Client: A valine on one helix of my target, an HTH arsR-type domain-containing protein, offers a binder both a greasy side chain and a backbone open to hydrogen bonding. I have a nanobody design for that site.

The target sequence: MSQFNEMNRHATAAASLLKALAHPERLMVLCQLVEGEKGVGELLARSQLGQSAFSQQLSVLKRQGLVRSRKVSQQIYYSLVSEAAADVLAALQTHFCHSENKESR

The starting nanobody: EVQLVESGGGLVQPGGSLTLSCAASGSISRIARAAWYRQAPGKKRELVAGIYSGGLTYYADSVKGRFTISRDNAKNSVYLQMNSLRAEDTAVYYCAVRLSFDNPEEHWGQGTLVTVSS

A model of the two together, with the target as the first chain:
Amino acid sequence: MSQFNEMNRHATAAASLLKALAHPERLMVLCQLVEGEKGVGELLARSQLGQSAFSQQLSVLKRQGLVRSRKVSQQIYYSLVSEAAADVLAALQTHFCHSENKESR
Amino acid sequence: EVQLVESGGGLVQPGGSLTLSCAASGSISRIARAAWYRQAPGKKRELVAGIYSGGLTYYADSVKGRFTISRDNAKNSVYLQMNSLRAEDTAVYYCAVRLSFDNPEEHWGQGTLVTVSS
């Protein structure tokens, strides 16, 4: 009889995850992080955003618990830390990147 | 503490097959991400294949269709099935695991040598 309460919590969590992913620049950051930790300079170099707008997107990912940063000297590195995000990214890559061939990487 | 032991390396002829194993021991509730890397003499270590706890796999282009990564959660083990081996697959193969998604620290094995030679 508690299945409805669990369904509501699951739906809320899923919707929050999907909302965090619903941005092309955030998706591109996450796709790069699937392969491992990367420095912010590397991530920014592949973004079409300016530094300030890019930092805002990283902040969204961080607040939503999808990535974690660590600072080493003057460099900041990001890692993917959400299992659910990794699973959604796999499905998206299959449909938008992998199904035609491998060049989207 | 966590320890990783790779096994299954050896000498094999071109076209042959090997299965690498990586057994994780210690205080482990699960493995969030496991990957195989390789390093040939004089070259940089490169990603070969990886698998997330949810079943997502990824492969380097050079091994797609020939190598398969898998895992056995009951044994805390990760496997790399290598088929249609070529001389360029000769390398030391390393297992690396991440025990949780919220801690990106990786634990590494000491490596197992694979030699593909006629």
């Amino acid at each position: 009889m508690s299945q409805f309460n669990e369904m509501n919590r699951h739906a809320t969590a899923a919707a929050s995850l999907l909302k965090a992913l619903a941005h092309p620049e955030r998706l591109m950051v996450l796709c790069q992080l699937v392969e491992g930790e990367k420095g912010v300079g590397e991530l920014l170099a592949r973004s079409q955003l300016g530094q300030s707008a890019f930092s805002q997107q990283l902040s969204v990912l961080k607040r939503q618990g999808l990535v974690r940063s660590r600072k080493v000297s003057q460099q900041i590195y990001y890692s993917l830390v959400s299992e659910a995000a990794a699973d959604v990214l796999a499905a998206l890559q299959t449909h938008f990147c992998h199904s035609e061939n491998k060049e989207s990487r | 503490e966590v320890q990783l032991v790779e096994s299954g390396g050896g000498l094999v002829q071109p076209g042959g097959s090997l299965t690498l194993s990586c057994a994780a021991s210690g205080s482990i509730s699960r493995i969030a991400r496991a990957a195989w890397y390789r390093q040939a003499p004089g070259k940089k270590r490169e990603l070969v294949a990886g698998i997330y706890s949810g079943g997502l796999t990824y492969y380097a282009d050079s091994v797609k269709g020939r190598f398969t990564i898998s895992r056995d959660n009951a044994k805390n083990s990760v496997y790399l099935q290598m088929n249609s081996l070529r001389a360029e697959d000769t390398a030391v193969y390393y297992c690396a695991v991440r025990l949780s998604f919220d801690n990106p620290e990786e634990h590494w094995g000491q490596g197992t040598l694979v030699t593909v030679s006629s």

How do they meet?

Consultant: All the structures and outcomes we discuss are computed, and none is measured. Numbering runs sequentially along each chain, with no antibody scheme. Your valine is the target's V34. In the binder's CDR2, Y52 hydrogen bonds to its backbone and rests against it and target A86, while L56 lies on target A90. R30 in CDR1 forms a salt bridge with target E83. In CDR3, F101 covers target V81, S82, E83 and A86, and the backbone of D102 hydrogen bonds to target R68. Each step is compared with the working design, meaning the best one so far.

Client: What does R to L at position 33, in CDR1, do?

Consultant: It ranks worse, so R33 stays. The arginine only grazes target V34 and E35, yet with leucine the binder cannot be placed reliably. A positive charge near the acidic E35 may matter, though such light contact explains little.

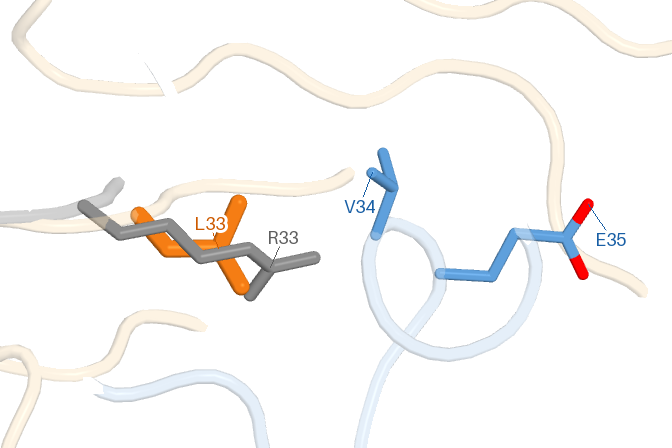
R to L at position 33, with the old side chain gray, the new one orange and target V34 and E35 blue. Each close-up shows one of several predicted models, with close polar atoms joined by dashes; the description keeps to bonds found in a majority of the models.

Client: And D to R at position 102, in CDR3?

Consultant: That gives a better predicted binder, and it becomes the working design. Both residues hydrogen bond to target R68 through their backbone, so the contacts do not explain the gain.

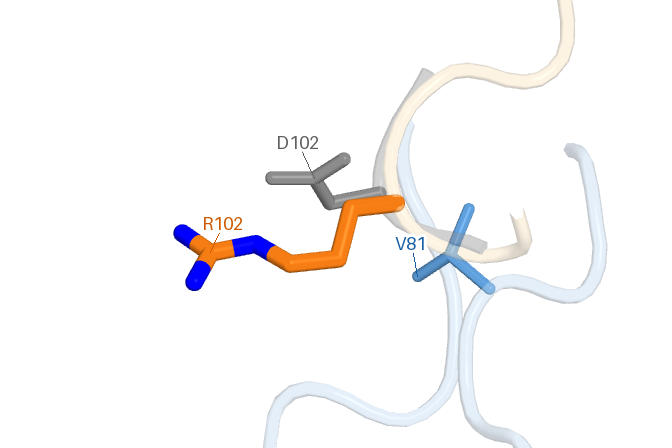
D to R at position 102, shown with target V81.

Client: How about L to V at position 56, in CDR2?

Consultant: Predicted affinity is far lower, and we keep L56. In the working design, the leucine nestles among target V34, A86, L89, A90 and Q93, a largely nonpolar patch formed by helices. Valine yields no dependable pose. It is shorter and branches next to the backbone, so it probably cannot fill that space in the same way.

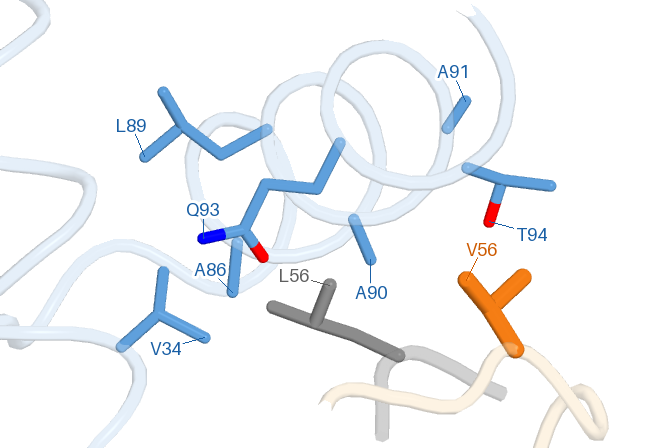
L to V at position 56, with target V34, A86, L89, A90 and Q93 among the residues drawn.

Client: What comes of Y to F at position 58, also in CDR2?

Consultant: The swap is predicted to boost binding and is carried forward. Either ring lies against target V34 and E35. Only the hydroxyl is removed, which suggests that the ring does the useful work and an added polar group earns nothing here.

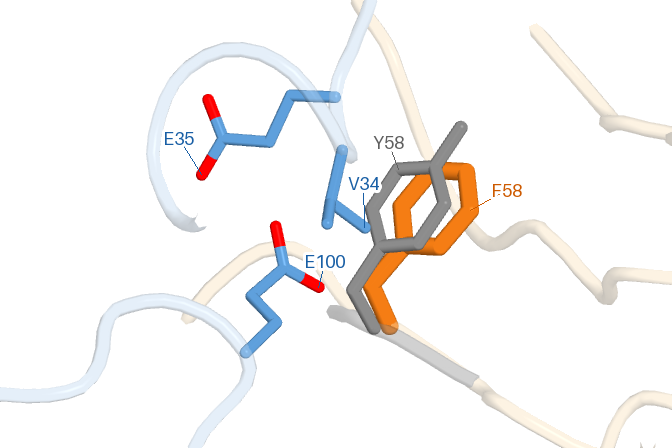
Y to F at position 58, shown with target V34, E35 and E100.

Client: And its neighbour, Y to R at position 59?

Consultant: It ranks about the same, so Y59 remains. Neither residue keeps a lasting contact with the target, which is probably why trading a ring for a charge matters so little.

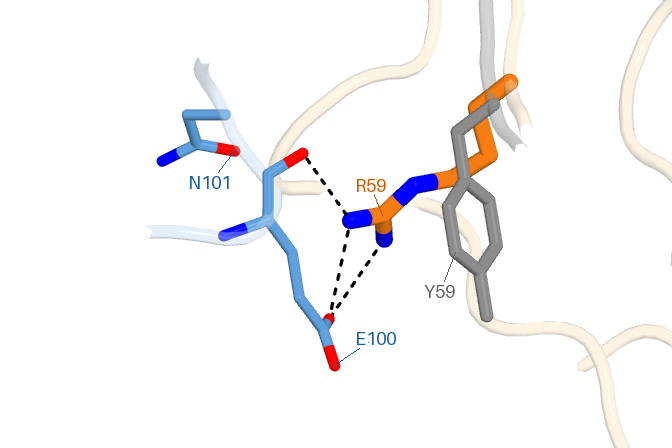
Y to R at position 59, with target E100 and N101 in view.

Client: What if R to L at position 33 is made on the current working design?

Consultant: It is again a poorer predicted binder and is dropped. Here the binder's R33 hydrogen bonds to the backbone of target V34 and E35, while leucine makes no consistent contact. Its side chain has neither a charge nor a hydrogen bond donor, so it seems to offer this polar spot nothing.

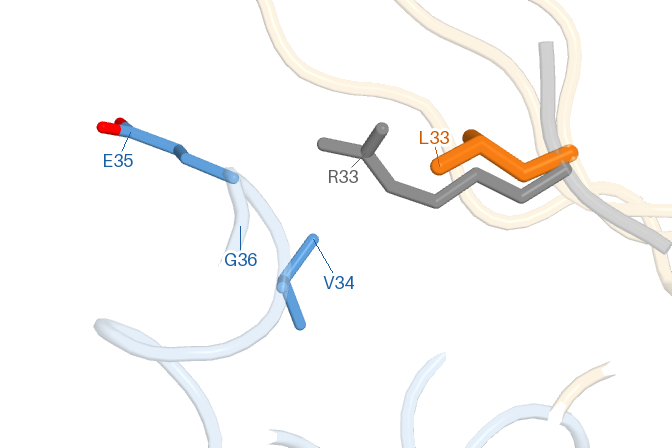
R to L at position 33, shown with target V34, E35 and G36.

Client: How does R to E at position 102 fare?

Consultant: It is predicted to be tolerated, without a gain, so R102 stays. The backbone hydrogen bond to target R68 survives the charge reversal, as one might expect of a bond that does not use the binder's side chain.

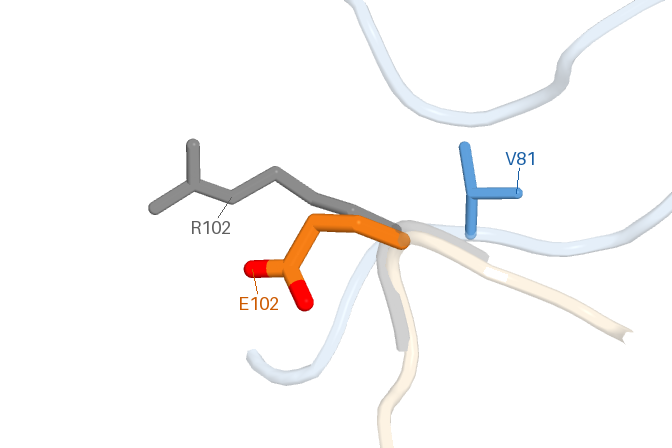
R to E at position 102, with target V81 drawn.

Client: What about G to L at position 54, in CDR2?

Consultant: This step is predicted to be very damaging, and the glycine is retained. G54 just brushes target D87 and A90. Leucine presses against D87, and elsewhere the binder's R102 loses its backbone hydrogen bond to target R68. My inference is that bulk so close to the helix shifts the whole binder, besides putting a greasy group against an acid.

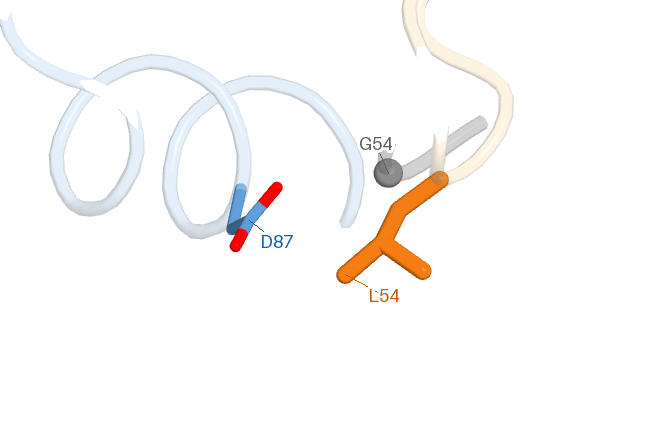
G to L at position 54, shown with target D87.

Client: And R to D at position 102, which restores the starting residue?

Consultant: Predicted affinity is essentially unchanged, and the working design keeps R102. Aspartate makes the same backbone bond to target R68. Arginine's earlier advantage does not reappear now that the binder carries F58, so I would not infer a firm charge preference.

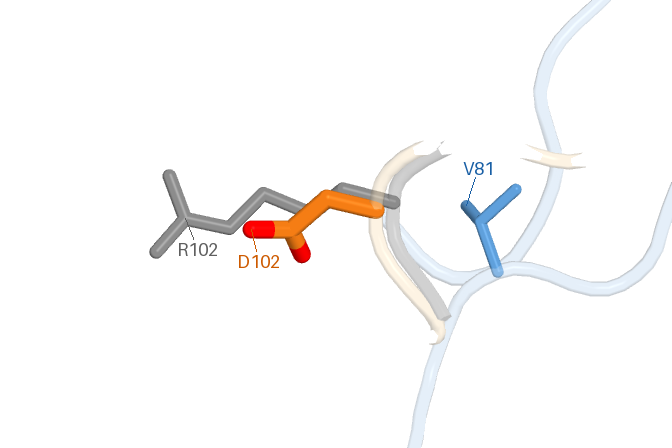
R to D at position 102, with target V81 in view.

Client: What happens with Y to V at position 52, in CDR2?

Consultant: It ranks far worse, so Y52 stays. Tyrosine hydrogen bonds to the backbone of target V34 and leans on V34 and L80, whereas valine keeps only the nonpolar contact with V34. The surroundings shift too: binder L47 loses target E35, binder F101 trades target S82 for L80, and binder R102 picks up target V81. The position appears to need tyrosine's reach, its hydroxyl or both, and this swap cannot separate them.

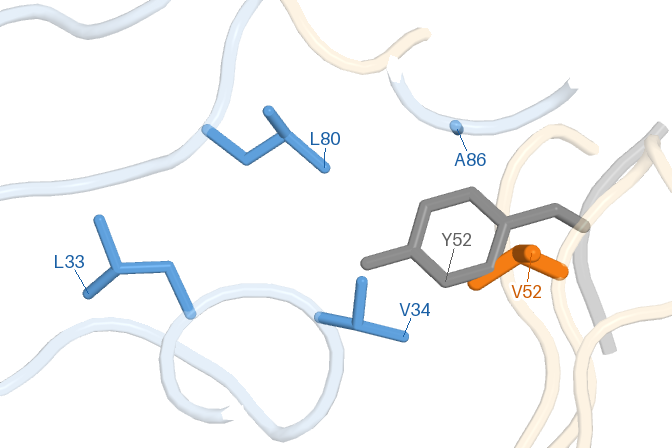
Y to V at position 52, shown with target L33, V34, L80 and A86.

Client: How does L to I at position 56 compare?

Consultant: It is predicted to diminish binding sharply and is set aside. Leucine's fit against target V34, A86, L89, A90 and Q93 gives way to an uncertain placement of the binder. Isoleucine is just as large and greasy, but like valine it branches next to the backbone. That points to shape as the likely requirement.

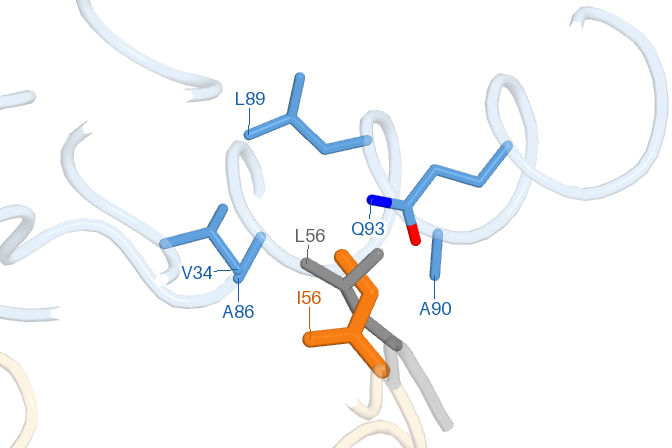
L to I at position 56, with target V34, A86, L89, A90 and Q93 drawn.

Client: And R to N at position 33?

Consultant: The result is a far poorer predicted binder, so we keep R33. Arginine bonds to the backbone of target V34 and E35, while the asparagine variant finds no trustworthy pose. Asparagine can donate hydrogen bonds, but it is short and neutral, so polarity alone seems insufficient.

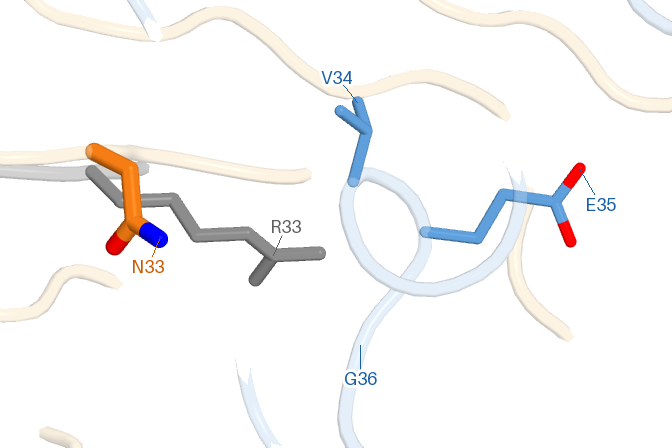
R to N at position 33, shown with target V34, E35 and G36.

Client: What does F to W at position 58 give?

Consultant: Predicted affinity is lower, and F58 remains. Tryptophan still touches target E35 and even hydrogen bonds to it, but gives up phenylalanine's contact with target V34. The new polar bond apparently does not repay the lost nonpolar contact.

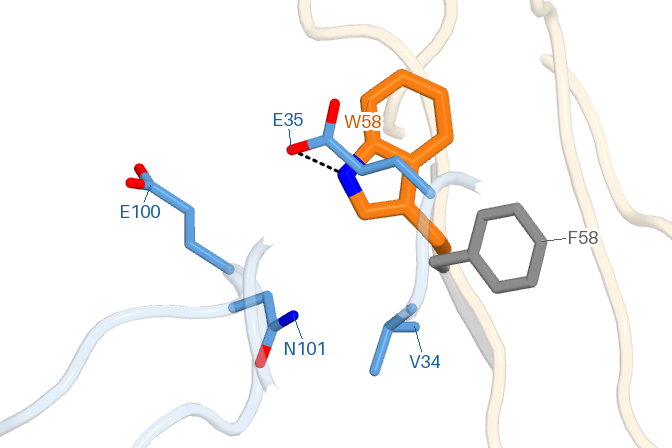
F to W at position 58, with target V34, E35, E100 and N101 in view.

Client: How about T to Q at position 57, in CDR2?

Consultant: The ranking hardly moves, so T57 stays. Both residues hydrogen bond to target Q93 through their own backbone, which plausibly leaves the side chain some freedom.

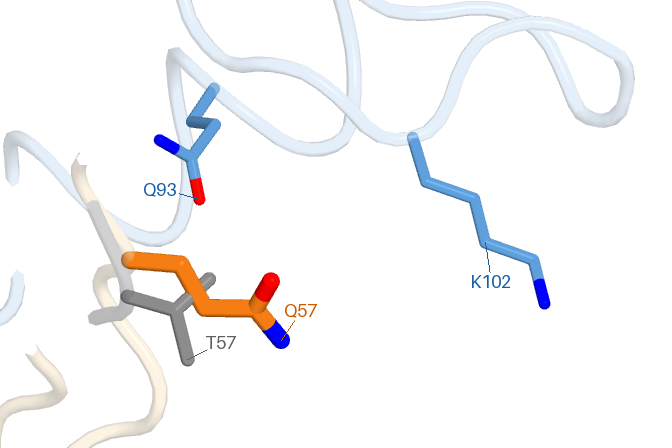
T to Q at position 57, shown with target Q93 and K102.

Client: And R to K at position 33?

Consultant: Lysine is predicted to be tolerated, ranking level with arginine, which we keep. It only skims target V34, E35 and G36, without arginine's hydrogen bonds to the backbone. Those bonds may therefore matter less than having a long, positive side chain near the acidic E35.

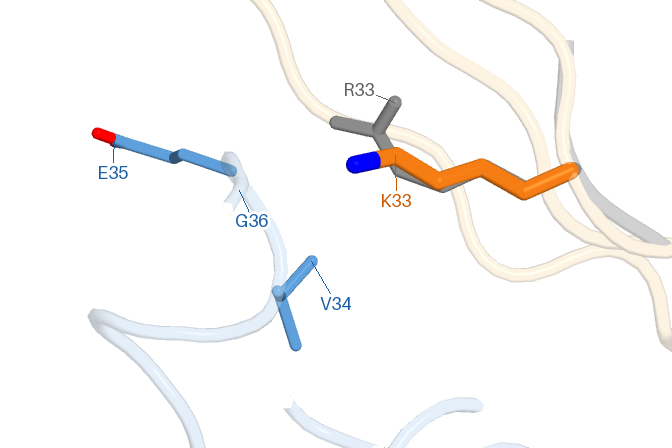
R to K at position 33, with target V34, E35 and G36 drawn.

Client: What about R to W at position 33?

Consultant: That ranks far worse and is not adopted. In place of arginine's bonds to target V34 and E35, there is no reliable pose to inspect. Tryptophan is large but rigid and uncharged, so size seems no substitute for a flexible, positive side chain.

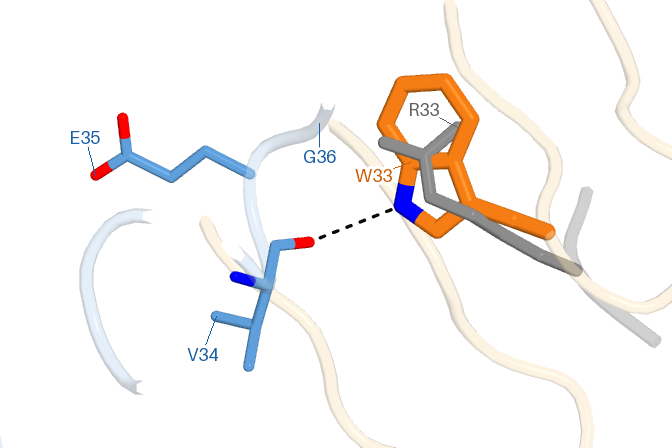
R to W at position 33, shown with target V34, E35 and G36.

Client: How does R to F at position 102 turn out?

Consultant: It is predicted to be severely damaging, so R102 stays. Arginine, glutamate and aspartate all support the backbone bond to target R68, but with phenylalanine the binder's placement becomes doubtful. The loop may need a water-friendly residue here, though the contacts do not show why.

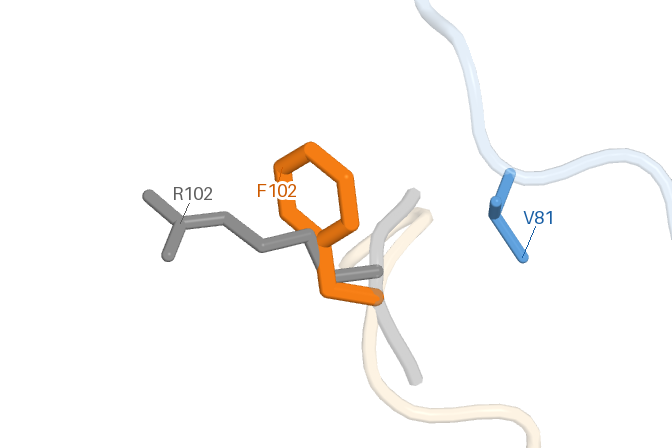
R to F at position 102, with the variant laid onto the earlier design's pose and target V81 drawn.

Client: And F to L at position 101, in CDR3?

Consultant: This swap is predicted to be advantageous and joins the working design. Phenylalanine covers target V81, S82, E83 and A86, while leucine touches only V81 and E83. However, binder Y52 now reaches target A86, and binder R102 gains a hydrogen bond to the backbone of target G65 and a contact with V81. Binder P104 loses its contact with target R68. The smaller side chain may let its neighbours settle closer to the target.

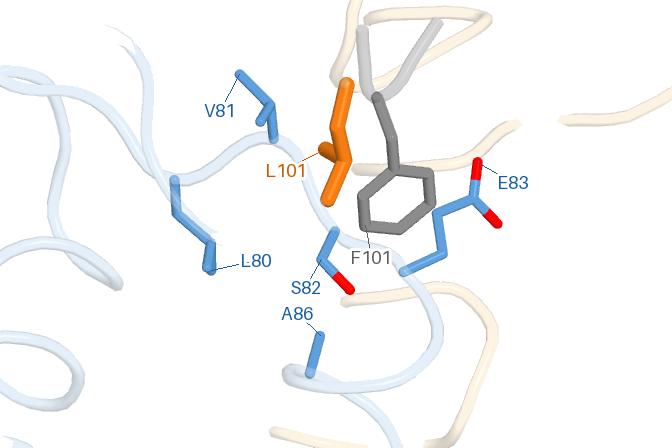
F to L at position 101, shown with target L80, V81, S82, E83 and A86.

Client: Which design comes out best overall?

Consultant: The one combining D to R at position 102, Y to F at position 58 and F to L at position 101. It ranks far better than the start, and its interface is predicted with confidence.

Its sequence: EVQLVESGGGLVQPGGSLTLSCAASGSISRIARAAWYRQAPGKKRELVAGIYSGGLTFYADSVKGRFTISRDNAKNSVYLQMNSLRAEDTAVYYCAVRLSLRNPEEHWGQGTLVTVSS

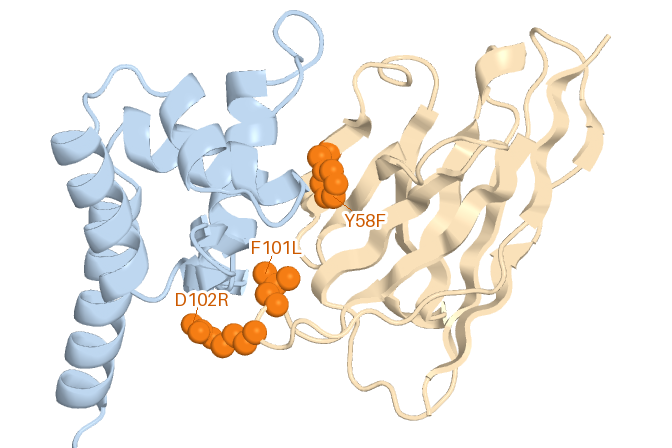
The whole final complex, with the target pale blue, the binder pale orange and the side chains that differ from the start as orange spheres.

Client: So what does this target want from a binder?

Consultant: The predictions favor a close fit around target V34. On the binder, that means Y52 reaching the valine's backbone, leucine at 56 filling the helical patch beside it, and phenylalanine at 58 in preference to tyrosine or tryptophan. They also favor a long, positive residue at 33, either R or K, and glycine at 54. In CDR3 they prefer leucine to phenylalanine at 101 and accept either charge at 102. Binder R30 keeps its salt bridge to target E83, though no swap tests it, and binder positions 57 and 59 tolerate the swaps tried.

The predictions argue against valine or isoleucine at 56, valine at 52, a bulky leucine at 54, uncharged residues at 33 and phenylalanine at 102.